Scientist: How does an antibody grip a surface where exposed leucines and alanines lie among charged side chains and bare backbone groups? That is the problem at this site on a nuclear transport factor 2 family protein from an unclassified Actinomadura.

The target sequence is: MTSPVLTDQNRLLVLEAVSRFGASDIAGFTELLGEDFVSHNPRVAHDPATQSGRQAFADFLSGPGSAHLRDATVAAKHVLADDALVAVHTHVATPQGDLATVDLFRLDAGKIVEHWDVVQPVPEQVLHPHGMF

The starting Fv is: VH: DVQLQESGPSLVKPSQTLSLTCSVTGDSLTNEARSWIRKFPGNRLEYMGYVKYSGVTNYNPSLKSRISITRDTSKNQYYLDLNSVTTEDTATYYCANGLFEYWGQGTLVTVSA VL: DIVLTQSPATLSVTPGNSVSLSCRASQSVLFLLHWYQQKSHESPRLLIKFVILRLSGIPSRFSGSGSGTDFTLSINSVETEDFGMYFCQQINASPVTFGGGTKLEIK

A model of the two together, with the target as the first chain:
Amino acid sequence: MTSPVLTDQNRLLVLEAVSRFGASDIAGFTELLGEDFVSHNPRVAHDPATQSGRQAFADFLSGPGSAHLRDATVAAKHVLADDALVAVHTHVATPQGDLATVDLFRLDAGKIVEHWDVVQPVPEQVLHPHGMF
Amino acid sequence: DVQLQESGPSLVKPSQTLSLTCSVTGDSLTNEARSWIRKFPGNRLEYMGYVKYSGVTNYNPSLKSRISITRDTSKNQYYLDLNSVTTEDTATYYCANGLFEYWGQGTLVTVSA
Amino acid sequence: DIVLTQSPATLSVTPGNSVSLSCRASQSVLFLLHWYQQKSHESPRLLIKFVILRLSGIPSRFSGSGSGTDFTLSINSVETEDFGMYFCQQINASPVTFGGGTKLEIK
């Protein structure tokens, strides 16, 4: 049985995080992560023996390989939440082309502690009239 | 303790460029987007656009041919230029942070011959 | 553009009574809707984020509800300091847009 209060808190925390990210407030975004935060994004370099997961993700988001994400316009299309997870389906418009993403966040003790993402390019041609969103 | 303040002329003639400055104190122009919003007579608010630290901008399509938003990170300032103004551009102009938590006091700009 | 339609345009109320202000979006904005208060000669003041989250210092008589396309700002037991303009804002889609406002005035 889910708790409406905890589910609401989780959704609000992740909506705040997404809003900070969309505004390119990377420092403010990383304040919402737990110190031992873990991302399963394969492009995020992290050696747990030398730095925290939060710092590794902050370094990734601030690094040259993430400029397209910092410069993107972000629009949420669906948000799903329960007592442990929040999933955000997002249209990410970048100078190099648009992306359809799903980001999963695990919450614990008022912090974002774990992250997964799936990223798909929005193609020039879609074989049906429904679009990608 | 974050403060934003608009400055610039209060009267601009038609066909000229409206130029405003937003000065930020208590925070730096780090990675956060910085926005301009205007309020017309009659209380209609219009989001004009933003600039990010990298210099990347996003403009309201209704203004895209006339608007330029730039920044100077060394002065902790960002700027609005609106070209080819008409009397329909008479409004109170606000600067705000990308999260809309902090707004300047607003500056009324009248476009009149 | 996402159009936000606020109603009523003007709401007259005697202090102590309660009111509800409506904001309707032309398409879903999920929970990405904020409420502002603006008093005469002041800049907009952010009251509520994400439909329901009251900012620090905002009295508990203010509350928000709704999702998707239909949203309500409620003010229980209106006080004289509450009179002014109220705007909704969506931040889901570019460009960011605002509602036309509701003027809350003394009856």

Colleague: It has to cover the greasy patches while giving buried polar groups a partner. The structures and outcomes here all come from prediction, not from measurement. Numbering runs sequentially along each chain.

At the start, VH meets the target's helix end and loop around A23 and S24, plus the stretch from R70 to T73. VL covers the target helix carrying L12, L15 and E16, and the strand from A76 to H78.

Scientist: With that design as the baseline, what happens with VH K52Q + VL K49Y?

Colleague: Predicted affinity falls sharply. In the baseline, VH K52 in CDR-H2 hydrogen bonds to target S24 and the backbone of G22, R70 and A72, while VL K49, a framework residue, forms a salt bridge with target E16. The mutant removes both positive charges and has no reliable pose. This pair alone cannot say which loss matters.

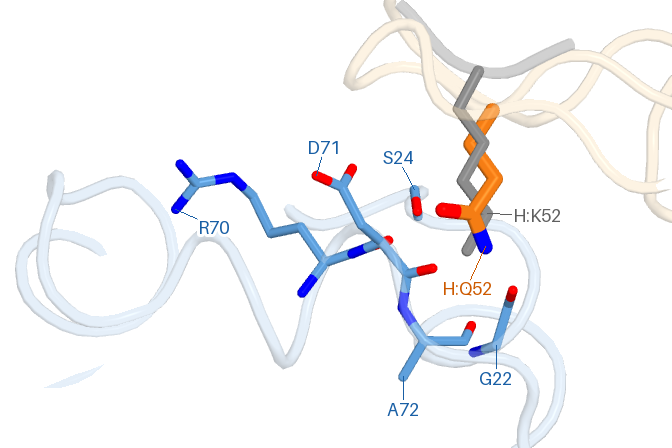
VH K52Q overlaid on the baseline pose near target G22, S24 and R70 to A72, with the old side chain gray, the new one orange and target residues blue. Each close-up shows one of several predicted models, with close polar atoms joined by dashes; the text follows the consensus of the predictions, so the two can differ.

Scientist: What about VH K52R alone?

Colleague: It is strongly disfavored by the calculation, which cannot place the antibody with confidence. Arginine keeps the charge, but its broad, flat guanidinium probably fits poorly where lysine's compact ammonium group reaches three backbone carbonyls.

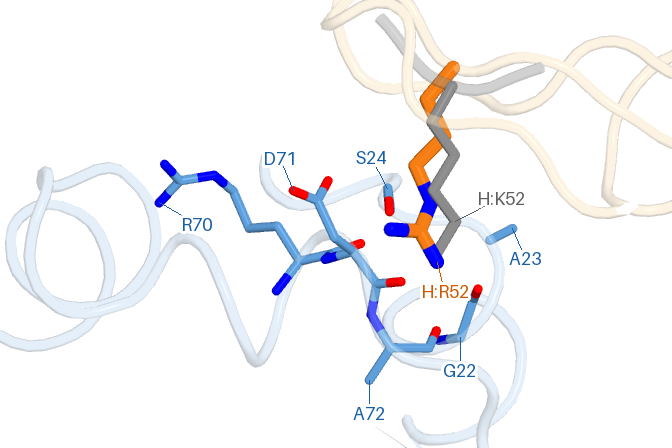
VH K52R overlaid on the baseline pose, with target G22 to S24 and R70 to A72.

Scientist: And VH N58P, further along CDR-H2?

Colleague: That mutant is less likely to bind, by the model. Asparagine hydrogen bonds to target T73, whereas proline only grazes it. The lost bond may be responsible, though proline also restricts the backbone and could distort this part of VH.

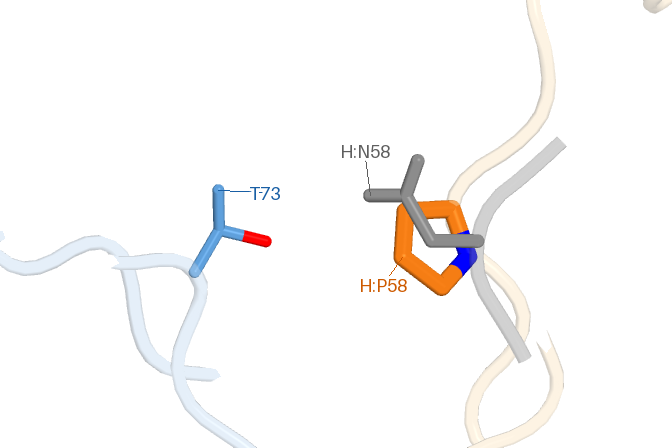
VH N58P beside target T73.

Scientist: How does VL L32A in CDR-L1 fare?

Colleague: It is predicted to diminish binding. The leucine makes only light contact with target L15 and A76, and alanine keeps no lasting contact at all. Shortening the side chain probably leaves a gap over that hydrophobic patch.

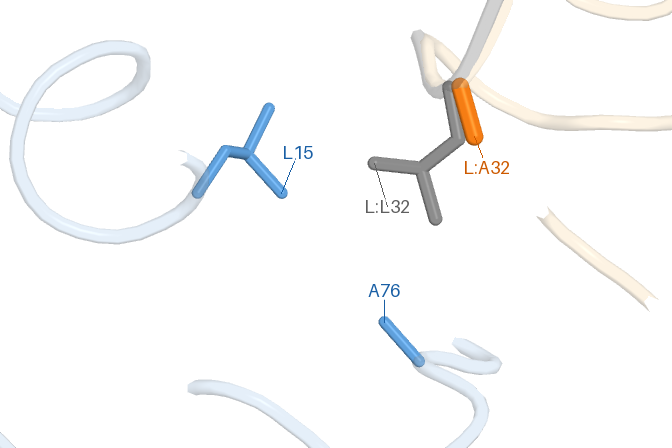
VL L32A with target L15 and A76.

Scientist: What does the model make of VH K52L + VL N92I?

Colleague: It finds the mutant far less likely to bind, with no dependable pose. Leucine cannot make the hydrogen bonds of VH K52, and isoleucine cannot make the one from the VL N92 side chain, in CDR-L3, to the target A76 backbone. Either could strand polar groups, and the two effects cannot be separated.

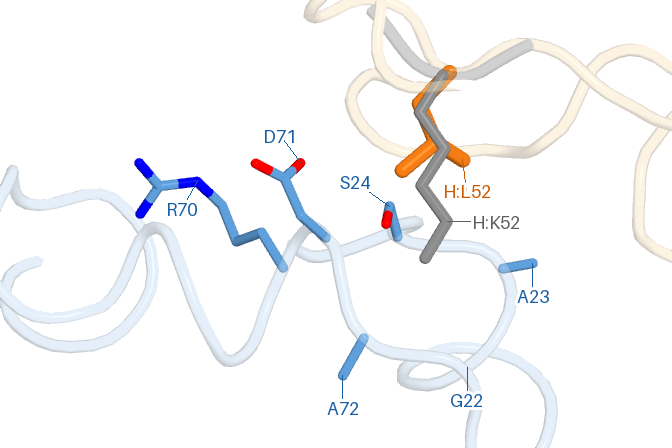
VH K52L overlaid on the baseline pose, with target G22 to S24 and R70 to A72.

Scientist: What of VH N31Q in CDR-H1?

Colleague: Predicted affinity is essentially unchanged. Asparagine rests against target S24, and the longer glutamine just brushes A23 and S24. That contact seems to contribute little, and the baseline keeps asparagine.

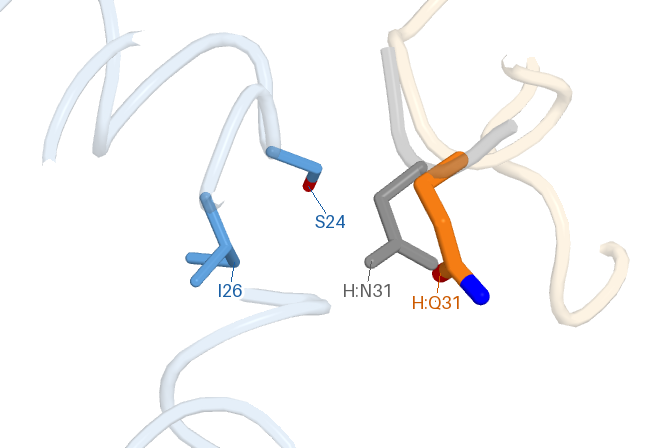
VH N31Q near target S24 and I26.

Scientist: How about VH E32I + VH K52N?

Colleague: The calculation rates it about level with the baseline. VH E32 only skims target A23 and S24, while isoleucine packs against A23 and D25. VH N52 keeps a single hydrogen bond, to the target R70 backbone. The bonds from VH Y50 and N58 to target T73, and from VH S54 to target D71, disappear too.

The new packing may offset those losses, or asparagine may simply be tolerated. So the lysine is replaceable in at least one setting, but neither mutation is carried forward.

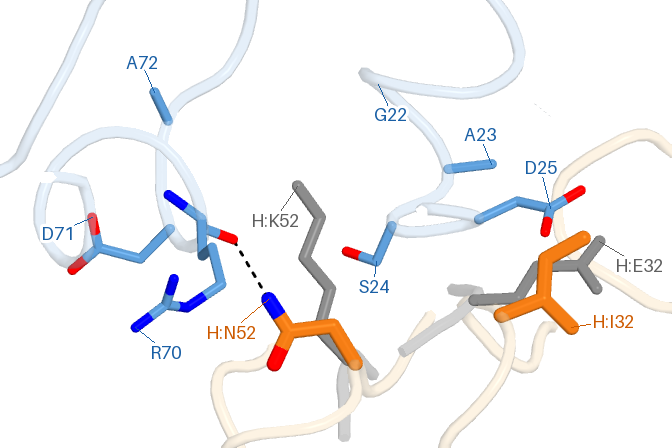
VH E32I + VH K52N with target G22 to D25 and R70 to A72.

Scientist: What happens in CDR-H3 with VH L99F?

Colleague: Predicted affinity drops steeply. Leucine sits against S19, R20 and A23 on the target helix, and with phenylalanine no convincing pose emerges. Both are hydrophobic, so the likely trouble is shape: a rigid ring may not fit the space that a branched side chain fills.

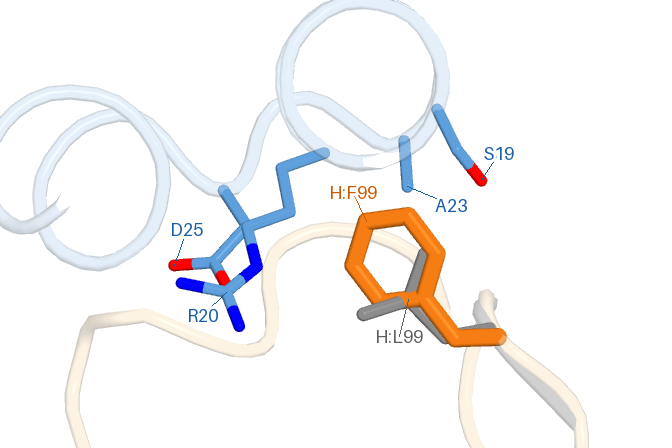
VH L99F overlaid on the baseline pose, with target S19, R20, A23 and D25.

Scientist: And VH K52Q by itself?

Colleague: The calculation strongly disfavors it and settles on no trustworthy pose. Glutamine can donate hydrogen bonds, but its neutral amide presumably cannot reproduce lysine's network. This mutation is enough to account for the earlier result with VL K49Y, so the effect of that tyrosine remains unknown.

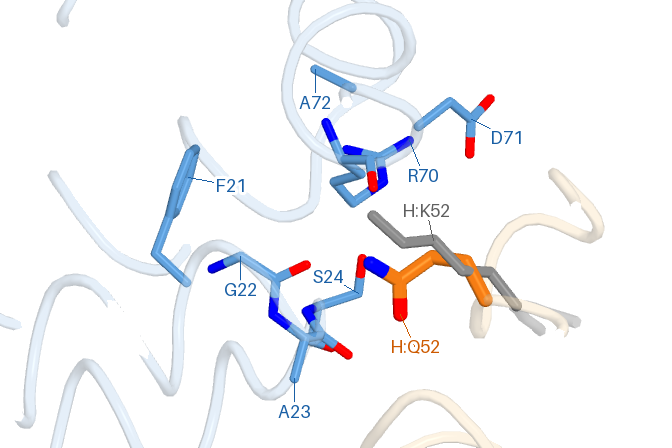
VH K52Q overlaid on the baseline pose, with target F21 to S24 and R70 to A72.

Scientist: What does VL S94D in CDR-L3 do?

Colleague: It is predicted to diminish binding greatly. Serine has only a glancing contact with target T73, yet the aspartate mutant has no reliable pose. So small a contact does not explain the result. A carboxylate may be costly to desolvate there, or may alter the loop.

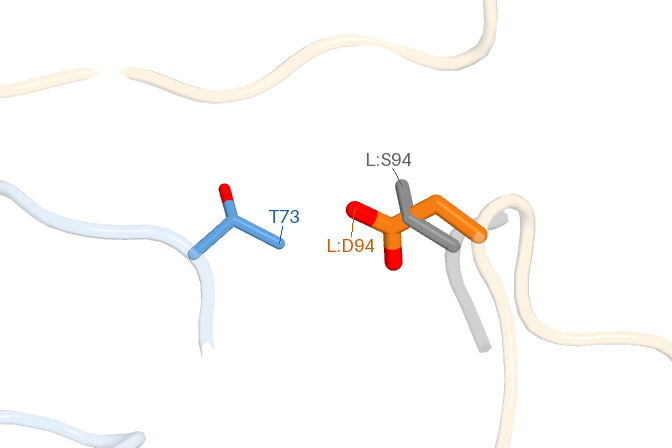
VL S94D overlaid on the baseline pose beside target T73.

Scientist: And VH K52E?

Colleague: By the model, it is much less likely to bind, and its placement is uncertain. Glutamate would bring negative charge toward the carbonyl oxygens that accept lysine's hydrogen bonds, with target D71 close by. Repulsion plausibly adds to the loss of those bonds.

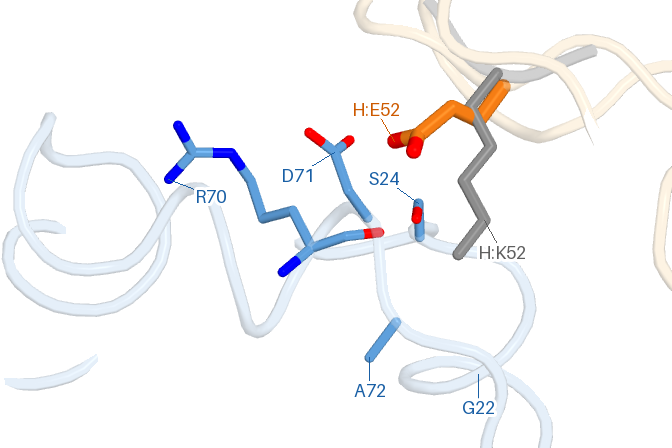
VH K52E overlaid on the baseline pose, with target G22, S24 and R70 to A72.

Scientist: How does VH E32N + VH V56F come out?

Colleague: It is predicted to boost binding, and becomes the baseline. In CDR-H2, valine packs only against target D71, whereas phenylalanine also reaches A72 and P95. Aromatic rings often pack well on proline. VH N32 stays in faint contact with target A23 and S24, and now D25, so removing a negative charge near that aspartate could also help. Neither mutation is isolated, so the credit belongs to the pair.

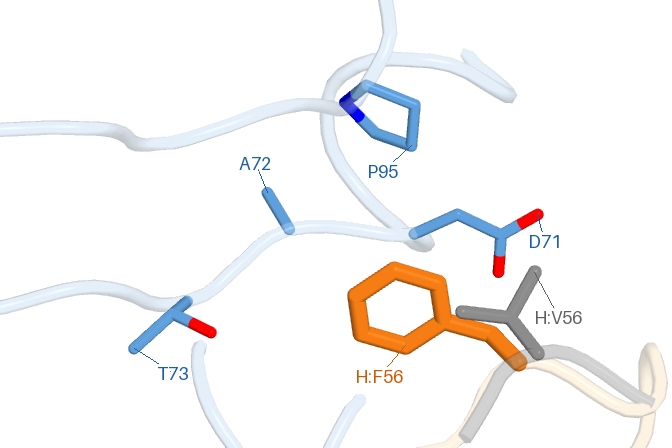
VH V56F with target D71, A72, T73 and P95.

Scientist: On that baseline, what about VH F100Y in CDR-H3?

Colleague: The calculation favors it, so the tyrosine is carried forward. Neither residue makes persistent contact with the target, which leaves the gain unexplained by contacts. The added hydroxyl might influence the loop or the pairing of VH with VL, but that is conjecture.

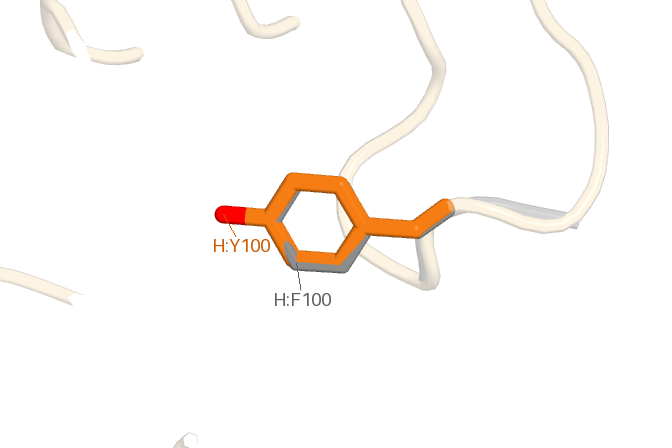
VH F100Y, with no target residue close enough to be drawn.

Scientist: What happens with VH S54R in CDR-H2?

Colleague: Predicted affinity falls, and serine stays. Serine hydrogen bonds to target D71. Arginine packs against D71 and forms a salt bridge with it, but also comes close to the positive charge of target R70. Elsewhere, VL L30 loses its packing on target A76. Repulsion and a shift in fit may together outweigh the new salt bridge.

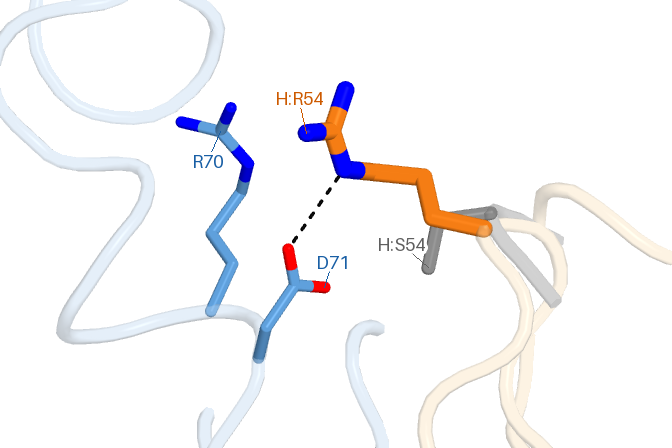
VH S54R with target R70 and D71.

Scientist: And VL L32F?

Colleague: This mutant is more likely to bind, by the model, and becomes the baseline. In the preceding baseline, leucine packs against target L15 alone. Phenylalanine spans L15 and A76, and VL N92 gains packing on target A76 too. Together with the alanine result, this suggests a hydrophobic space that rewards fuller occupation.

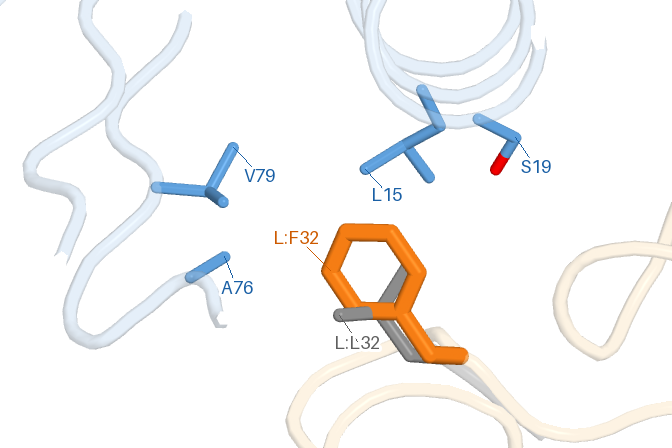
VL L32F with target L15, S19, A76 and V79.

Scientist: Which design is best overall?

Colleague: That one, carrying VH E32N + VH V56F + VH F100Y + VL L32F. The calculation favors it over the start by a wide margin and is confident in its interface.

Its sequence is: VH: DVQLQESGPSLVKPSQTLSLTCSVTGDSLTNNARSWIRKFPGNRLEYMGYVKYSGFTNYNPSLKSRISITRDTSKNQYYLDLNSVTTEDTATYYCANGLYEYWGQGTLVTVSA VL: DIVLTQSPATLSVTPGNSVSLSCRASQSVLFFLHWYQQKSHESPRLLIKFVILRLSGIPSRFSGSGSGTDFTLSINSVETEDFGMYFCQQINASPVTFGGGTKLEIK

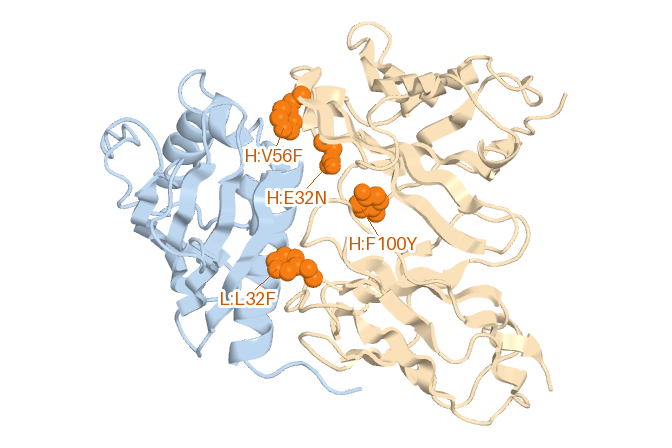
The whole final complex, with the target pale blue, the binder pale orange and side chains that differ from the start as orange spheres.

Scientist: So what does this target want from a binder?

Colleague: The predictions favor a precise polar center with hydrophobic packing around it. In VH, lysine at 52 serves target S24 and the carbonyls of G22, R70 and A72. A small serine at 54 pairs with target D71, leucine at 99 fits against the target helix, and A33 makes a backbone hydrogen bond with target A23. Phenylalanine at 56, alongside asparagine at 32, is favored, as is tyrosine at 100 for reasons the contacts do not show.

In VL, the predictions favor a large hydrophobic side chain at 32, over target L15 and A76. F31, F50, I52 and L53 cover the target helix, and L30 covers the strand. K49 pairs with target E16 and N92 with the target A76 backbone, though neither is tested alone.

The predictions argue against arginine, glutamine or glutamate at VH 52, arginine at VH 54, proline at VH 58, phenylalanine at VH 99, alanine at VL 32 and aspartate at VL 94. Added bulk looks useful where there is a nonpolar surface left to cover, and an added charge has to suit all of its neighbors.